Engineer: The target is the WY domain of an RXLR phytopathogen effector protein: MDIELYNQIVKGSPHLWWWVRERKNLSTESVVEGVLSNGDMDDVLRLLQILGREKVREVFLKQVSRPRHNYRPQTANFFRKLFAQNV
The starting design is an 84-residue minibinder: QSRRERRRREFIEFADIFDRFMAAYERKPRNHGSEEARLLIELLELVADALAAFLEDDDDEDDEEIEEEMRQLRAFADEFRRRI

Backbone model:
Amino acid sequence: MDIELYNQIVKGSPHLWWWVRERKNLSTESVVEGVLSNGDMDDVLRLLQILGREKVREVFLKQVSRPRHNYRPQTANFFRKLFAQNV
Amino acid sequence: QSRRERRRREFIEFADIFDRFMAAYERKPRNHGSEEARLLIELLELVADALAAFLEDDDDEDDEEIEEEMRQLRAFADEFRRRI
Repeated sequence: MDIELYNQIVKGSPHLWWWVRERKNLSTESVVEGVLSNGDMDDVLRLLQILGREKVREVFLKQVSRPRHNYRPQTANFFRKLFAQNV
Repeated sequence: QSRRERRRREFIEFADIFDRFMAAYERKPRNHGSEEARLLIELLELVADALAAFLEDDDDEDDEEIEEEMRQLRAFADEFRRRI
């Protein structure tokens, strides 16, 4: 995981991964999932700042293409439509 | 009709998710730099562009509601733009 993700997001929002013992070991994919699923606007803005829109879009679209992903349907639909817009 | 009902449901769900993000954001104390404001402006414009995807029909009364939401989002973004 990028140290900036840990310092700017995970360290300040540990409740998004309350079951994880060593949050420093979270993958970038797990951070994206947690922020998009349960984060607030500040978490989302920081995620976009650190990774960039294209990287977040890429990770998200790969996640929701899997047969079993952890997004609620409404959340997945929101970000699908949001990320369908061209840059 | 079934297509129209599905589109309206999807619009309402989309707006509900975004409104919850905005409500949570508005409740927090803010001491934001210009970079955070620019990112918020970009996100608000992305949401407005995503709302435009619901405007596929010319004579739909729901189109006016969607357009009003888009106008409100862009006006809100303009307010933040004046801060940088």
Where do they meet?

Analyst: Two binder helices cover a hydrophobic target patch of M41, V44, F78, F79 and L82, edged by acidic D40 and D42 and basic R53 and K81. Every structure and outcome here is computed, with nothing measured.

Engineer: Start with A24S+V47L. A24 has no steady contact, and V47 rests on target L82. Does it help, hurt or do neither?

Analyst: It hurts the prediction badly, and no reliable pose emerges. Leucine may crowd the interface, but either mutation could be responsible.

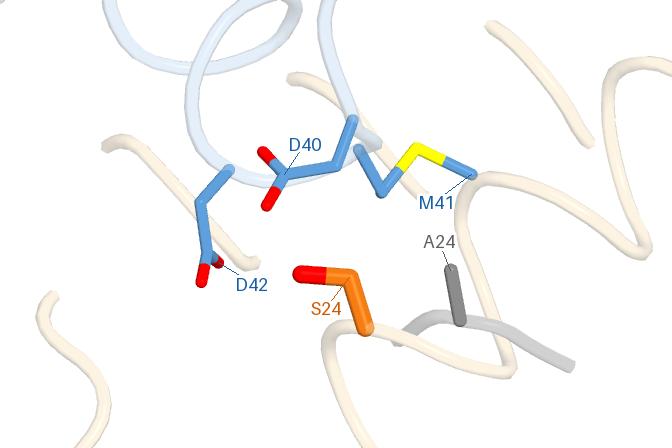
A24S on the earlier pose near target D40, M41 and D42, with the old side chain gray, the new orange and target residues blue. Dashes in these pictures mark polar contacts in a single prediction; the description keeps to bonds found in a majority of the models.

Engineer: F21 sits against target D40, M41, V44 and F79, and L40 against M41. Does F21Y+L40M make a better binder?

Analyst: Yes, as predicted, and it becomes the working design. Y21 keeps those neighbors, adds target G39 and hydrogen-bonds to the backbone of target L36. M40 reaches target L45 as well as M41. Both plausibly extend the existing packing.

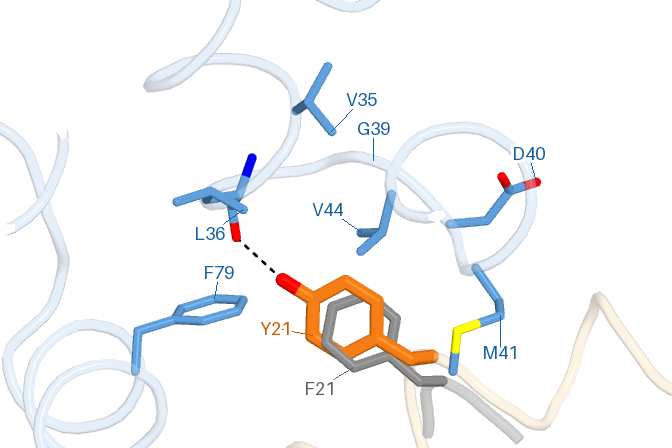
F21Y with target L36, M41, V44 and F79.

Engineer: Loop residue K28 forms salt bridges with target D40 and D42, while A48 has no steady contact. Does K28D+A48M retain less affinity?

Analyst: Yes, far less in the model. Neither new residue holds a contact, the pose shifts, and binder F18 leaves target M41 and F78. Putting an acid beside two acids is the likely problem.

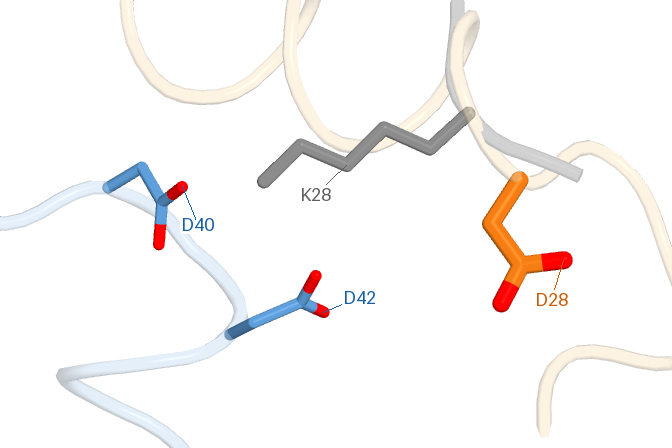
K28D with target D40 and D42.

Engineer: Rate I17M+A24S+K28D. I17 lies against target Q74 and F78, A24 is free, and K28 pairs with those aspartates.

Analyst: It is predicted to hurt greatly, with no dependable pose. Charge reversal at 28 is again suspect, though not isolated.

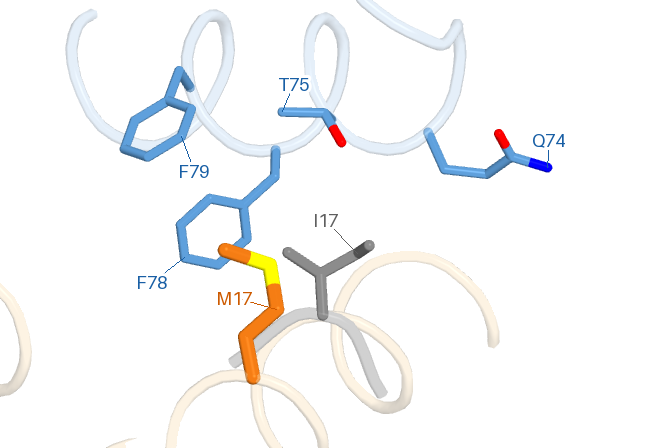
I17M on the earlier pose, with target Q74, T75 and F78.

Engineer: E13 touches target Q74, and A50 touches target K81 and Q85. Is E13R+A50D a better binder?

Analyst: No, the prediction is far worse and the pose uncertain. Aspartate might seem to suit K81, but a charge could be costly where a small alanine packed. R13 may contribute too.

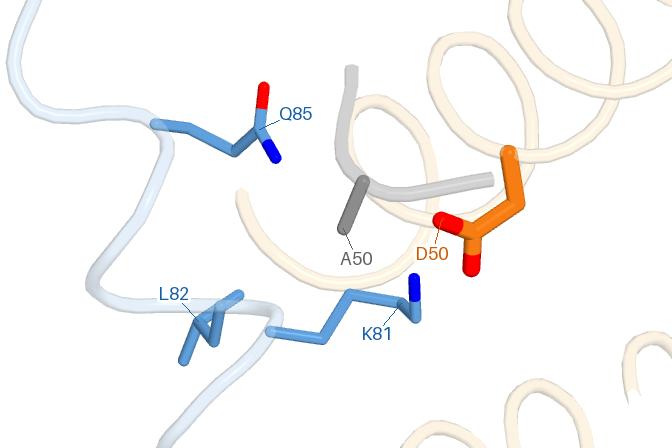
A50D on the earlier pose, with target K81, L82 and Q85.

Engineer: Y21 bonds to the target's L36 backbone, M40 covers target M41 and L45, and A50 meets target K81 and Q85. Does Y21F+M40H+A50F lose affinity?

Analyst: Yes, a large predicted loss, without a credible pose. The starting design docks with F21, so I suspect polar histidine against hydrophobic neighbors, or excess bulk at 50.

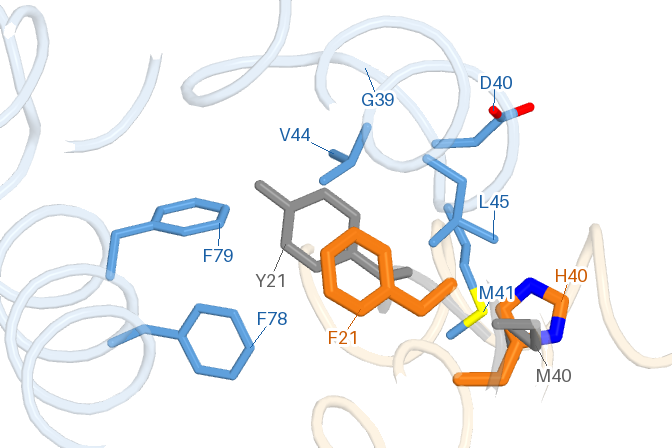
Y21F and M40H with target M41, V44, L45 and F79.

Engineer: How does I17M+A24S+L46T rate? I17 contacts target Q74 and F78, A24 nothing steadily, and L46 target R53, L82 and Q85.

Analyst: It helps in the model and becomes the working design. The pose shifts: M17 meets target T75 and F78, and S24 meets target D40. T46 nestles against target F78, K81 and L82 and hydrogen-bonds to Q85. Binder E10 gains bonds to target N77 and K81, while Y21 loses its backbone bond.

I17M and A24S also appeared alongside K28D, so their context evidently matters. Small, polar threonine may permit the new fit, but no mutant tests it alone.

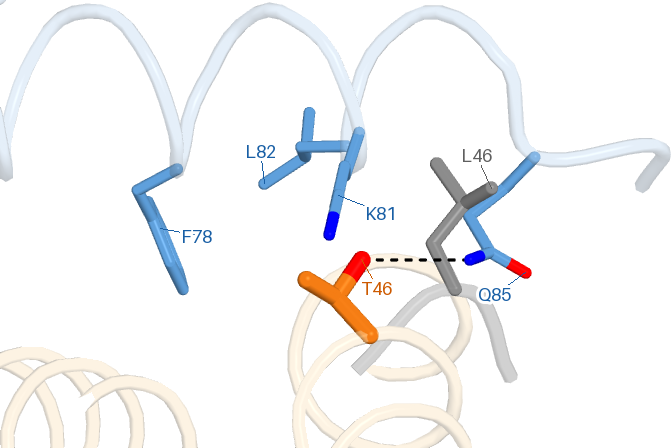
L46T with target F78, K81, L82 and Q85, the old binder overlaid on the new pose.

Engineer: L43 now rests on target F78 and L82, and loop residue D58 has no steady partner. Does L43I+D58P improve the binder?

Analyst: Yes, the prediction improves, making this the working design. I43 spans target M41 and F78, and binder Y21 gains F78. The branched isoleucine may fit this patch better, or P58, still without contacts, may stiffen its loop.

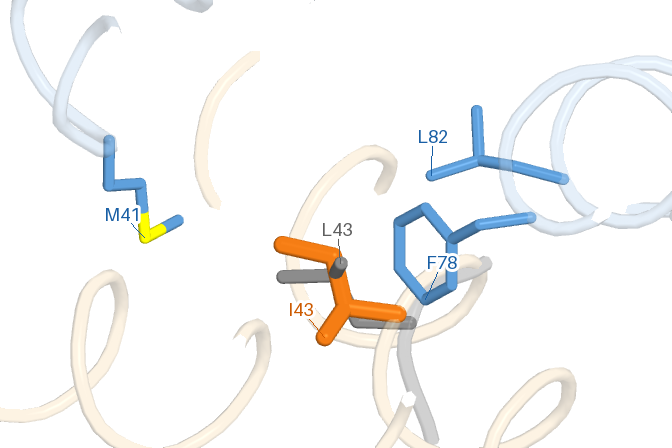
L43I with target M41, F78 and L82.

Engineer: R27 pairs with target D40. E42 pairs with target R53 and lies along L82, Q85 and V87. Does R27P+E42Q retain less affinity?

Analyst: Yes, far less is expected, and no convincing pose forms. Both salt bridges lose a charged partner, and proline may also distort the first helix.

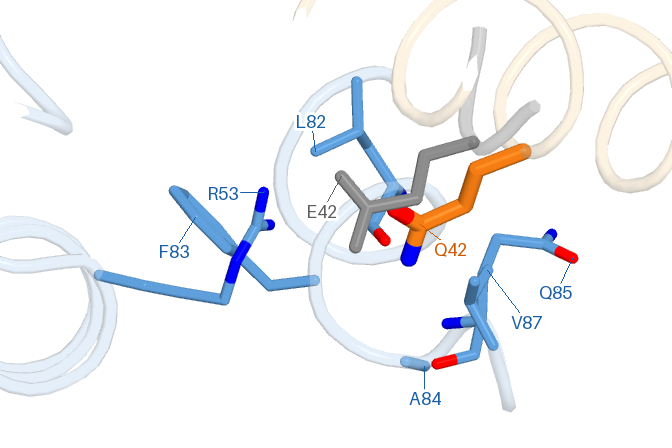
E42Q on the earlier pose, with target R53, L82, Q85 and V87.

Engineer: Rate E45L+A53E. E45 only grazes target Q85, and A53 has no steady contact.

Analyst: It hurts predicted binding. Neither replacement engages the target. Binder I43 loses target M41, and S24 loses a hydrogen bond it had to that residue's backbone. The contacts don't explain these distant effects.

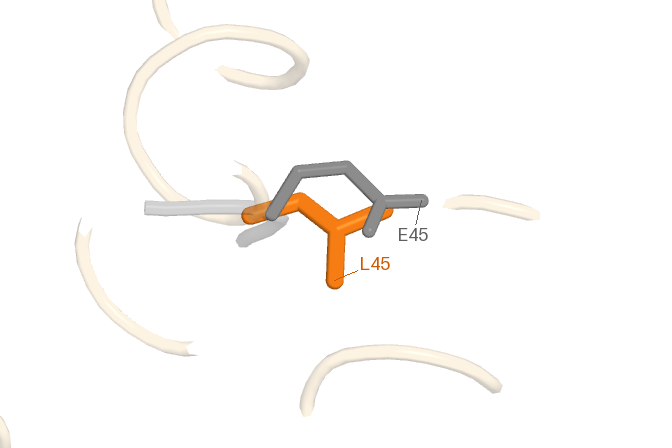
E45L, with the old binder overlaid on the new pose and no target residue close enough to draw.

Engineer: F14 lies across target N77, F78 and K81, while V47 just brushes F78. Is F14L+V47L a better binder?

Analyst: No, a far worse one in the model. L14 keeps target F78 and K81 but drops N77, and L47 holds no contact. Binder I43 and T46 both leave F78. Losing the broad ring may loosen this cluster, though V47L has now featured in two poor mutants.

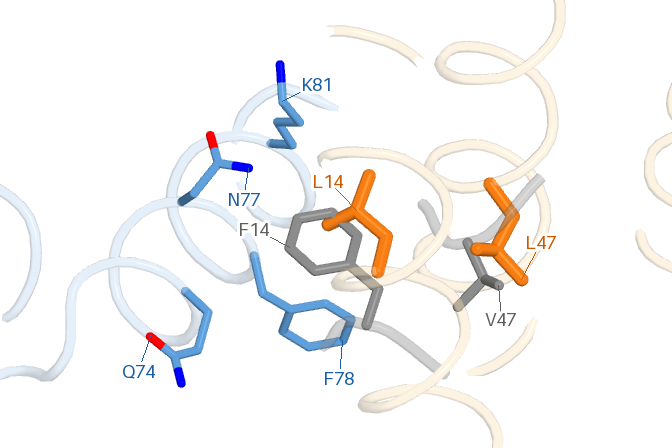
F14L and V47L with target N77, F78 and K81.

Engineer: R38 touches target V87 and the like-charged R53. L39 contacts target M41, V44, L45 and L48. Does R38A+L39G give up affinity?

Analyst: Yes, heavily by prediction, leaving no reliable pose. Glycine removes a well-packed side chain and tends to weaken helices, probably outweighing any relief from charge repulsion.

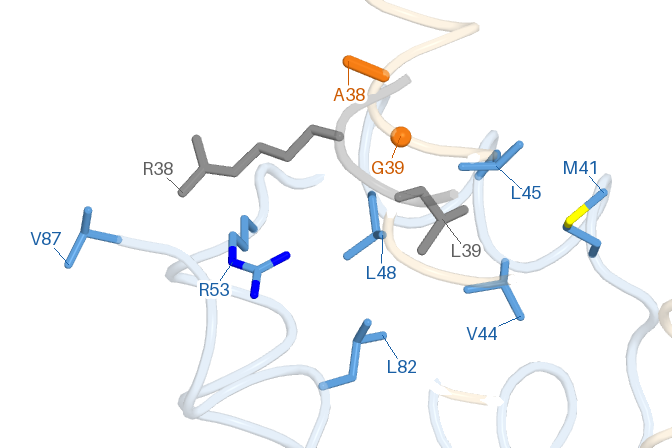
R38A and L39G with target M41, V44, L45, L48 and R53.

Engineer: R20 leans on target N38, and E45 skims target Q85. Does R20Y+E45A help or hurt?

Analyst: It hurts the prediction severely, and the pose is unresolved. Such modest contacts don't explain that, although both mutants replacing E45 have fared poorly.

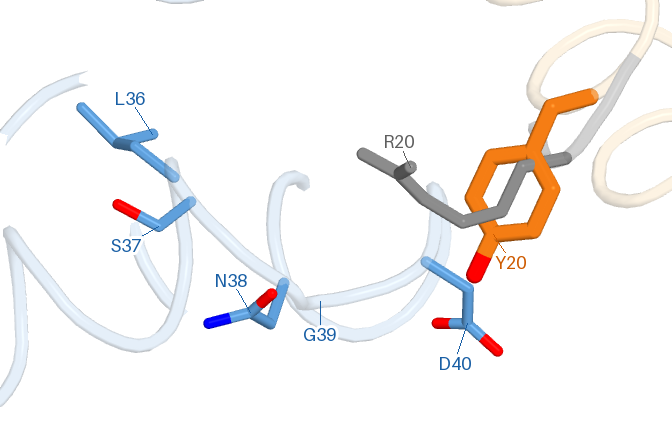
R20Y with target S37, N38 and D40.

Engineer: Y21 covers target D40, M41, V44 and F78, and R27 pairs with D40. Does Y21H+R27K make a better binder?

Analyst: No, it is predicted to be far worse. The pose shifts, leaving H21 against target M41 and F79, with a backbone-to-backbone hydrogen bond to M41. K27 has no steady partner. The smaller, more polar ring probably fills the patch poorly, and lysine may lack arginine's reach.

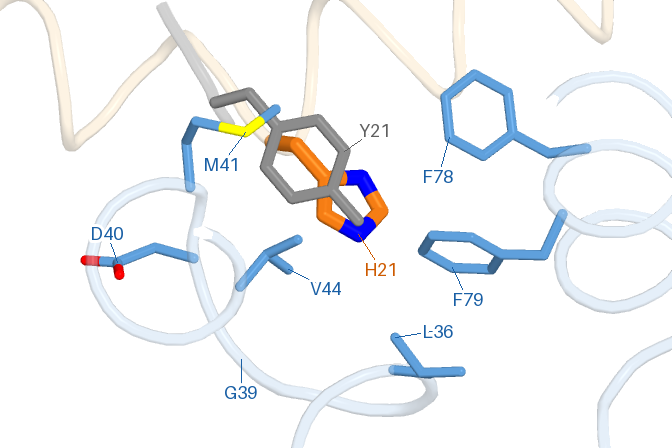
Y21H with target D40, M41, V44, F78 and F79.

Engineer: M17 touches target T75 and F78, and E36 touches target L45. Does M17Y+E36F retain less affinity?

Analyst: Yes, much less in the model, with no trustworthy pose. A rigid ring may not fit where isoleucine and methionine do, but E36F could equally be the cause.

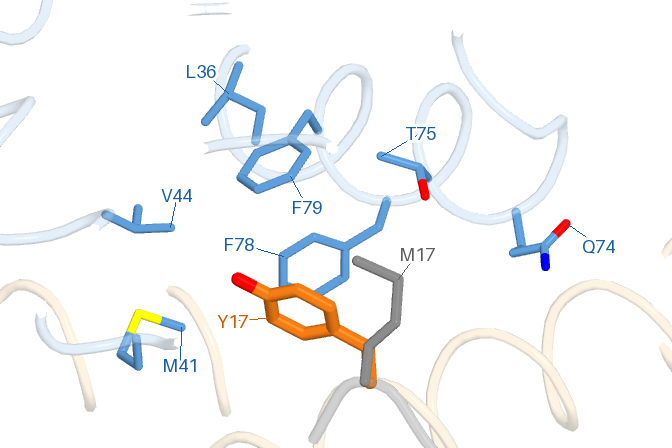
M17Y with target Q74, T75 and F78.

Engineer: Rate F14M+D49Y. F14 contacts target N77, F78 and K81, and D49 hydrogen-bonds to target Q85.

Analyst: It hurts predicted binding. M14 sits on target Q74 and F78, Y49 finds no steady partner, and binder E10 loses its salt bridge to target K81. As with leucine, the missing ring at 14 may matter, as may the lost Q85 bond.

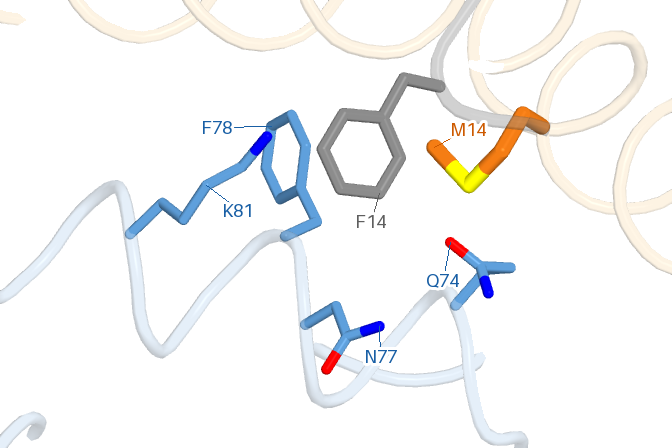
F14M with target Q74, N77, F78 and K81.

Engineer: Which design comes out best overall?

Analyst: The one carrying I17M+F21Y+A24S+L40M+L43I+L46T+D58P. It has a confidently modelled interface and is predicted to bind far better than the start. Its sequence is: QSRRERRRREFIEFADMFDRYMASYERKPRNHGSEEARLMIEILETVADALAAFLEDPDDEDDEEIEEEMRQLRAFADEFRRRI

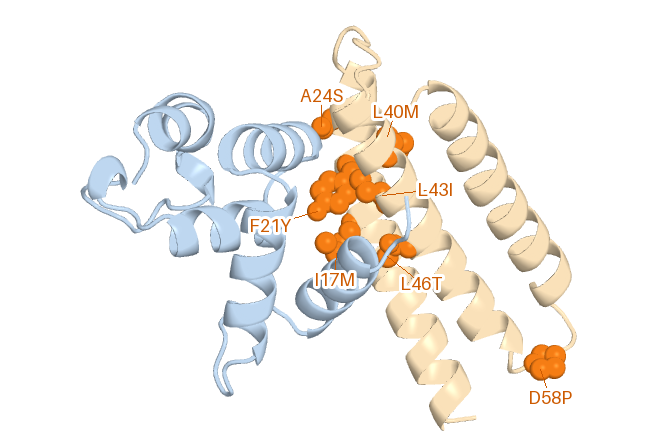
The final complex, with the target pale blue, the binder pale orange and side chains changed from the start as orange spheres.

Engineer: So what does this target want from a binder?

Analyst: The predictions favor hydrophobic cover over target M41, V44, L45 and F78. On the binder, that means large aromatic rings at F14 and Y21, with nonaromatic M17, L39, M40 and I43 around them. At the rim they favor complementary charges: binder R27 and K28 facing target D40 and D42, and binder E10 and E42 facing target K81 and R53. Short polar side chains supply hydrogen bonds, from binder S24 to the target's M41 backbone and from T46 and D49 to target Q85.

They disfavor an acid at binder position 28, glycine at 39, histidine at 21 or 40, and larger residues at 47 or 50, along with replacing F14, R27 or E45. Because every mutant combines mutations, each single-position preference remains an inference.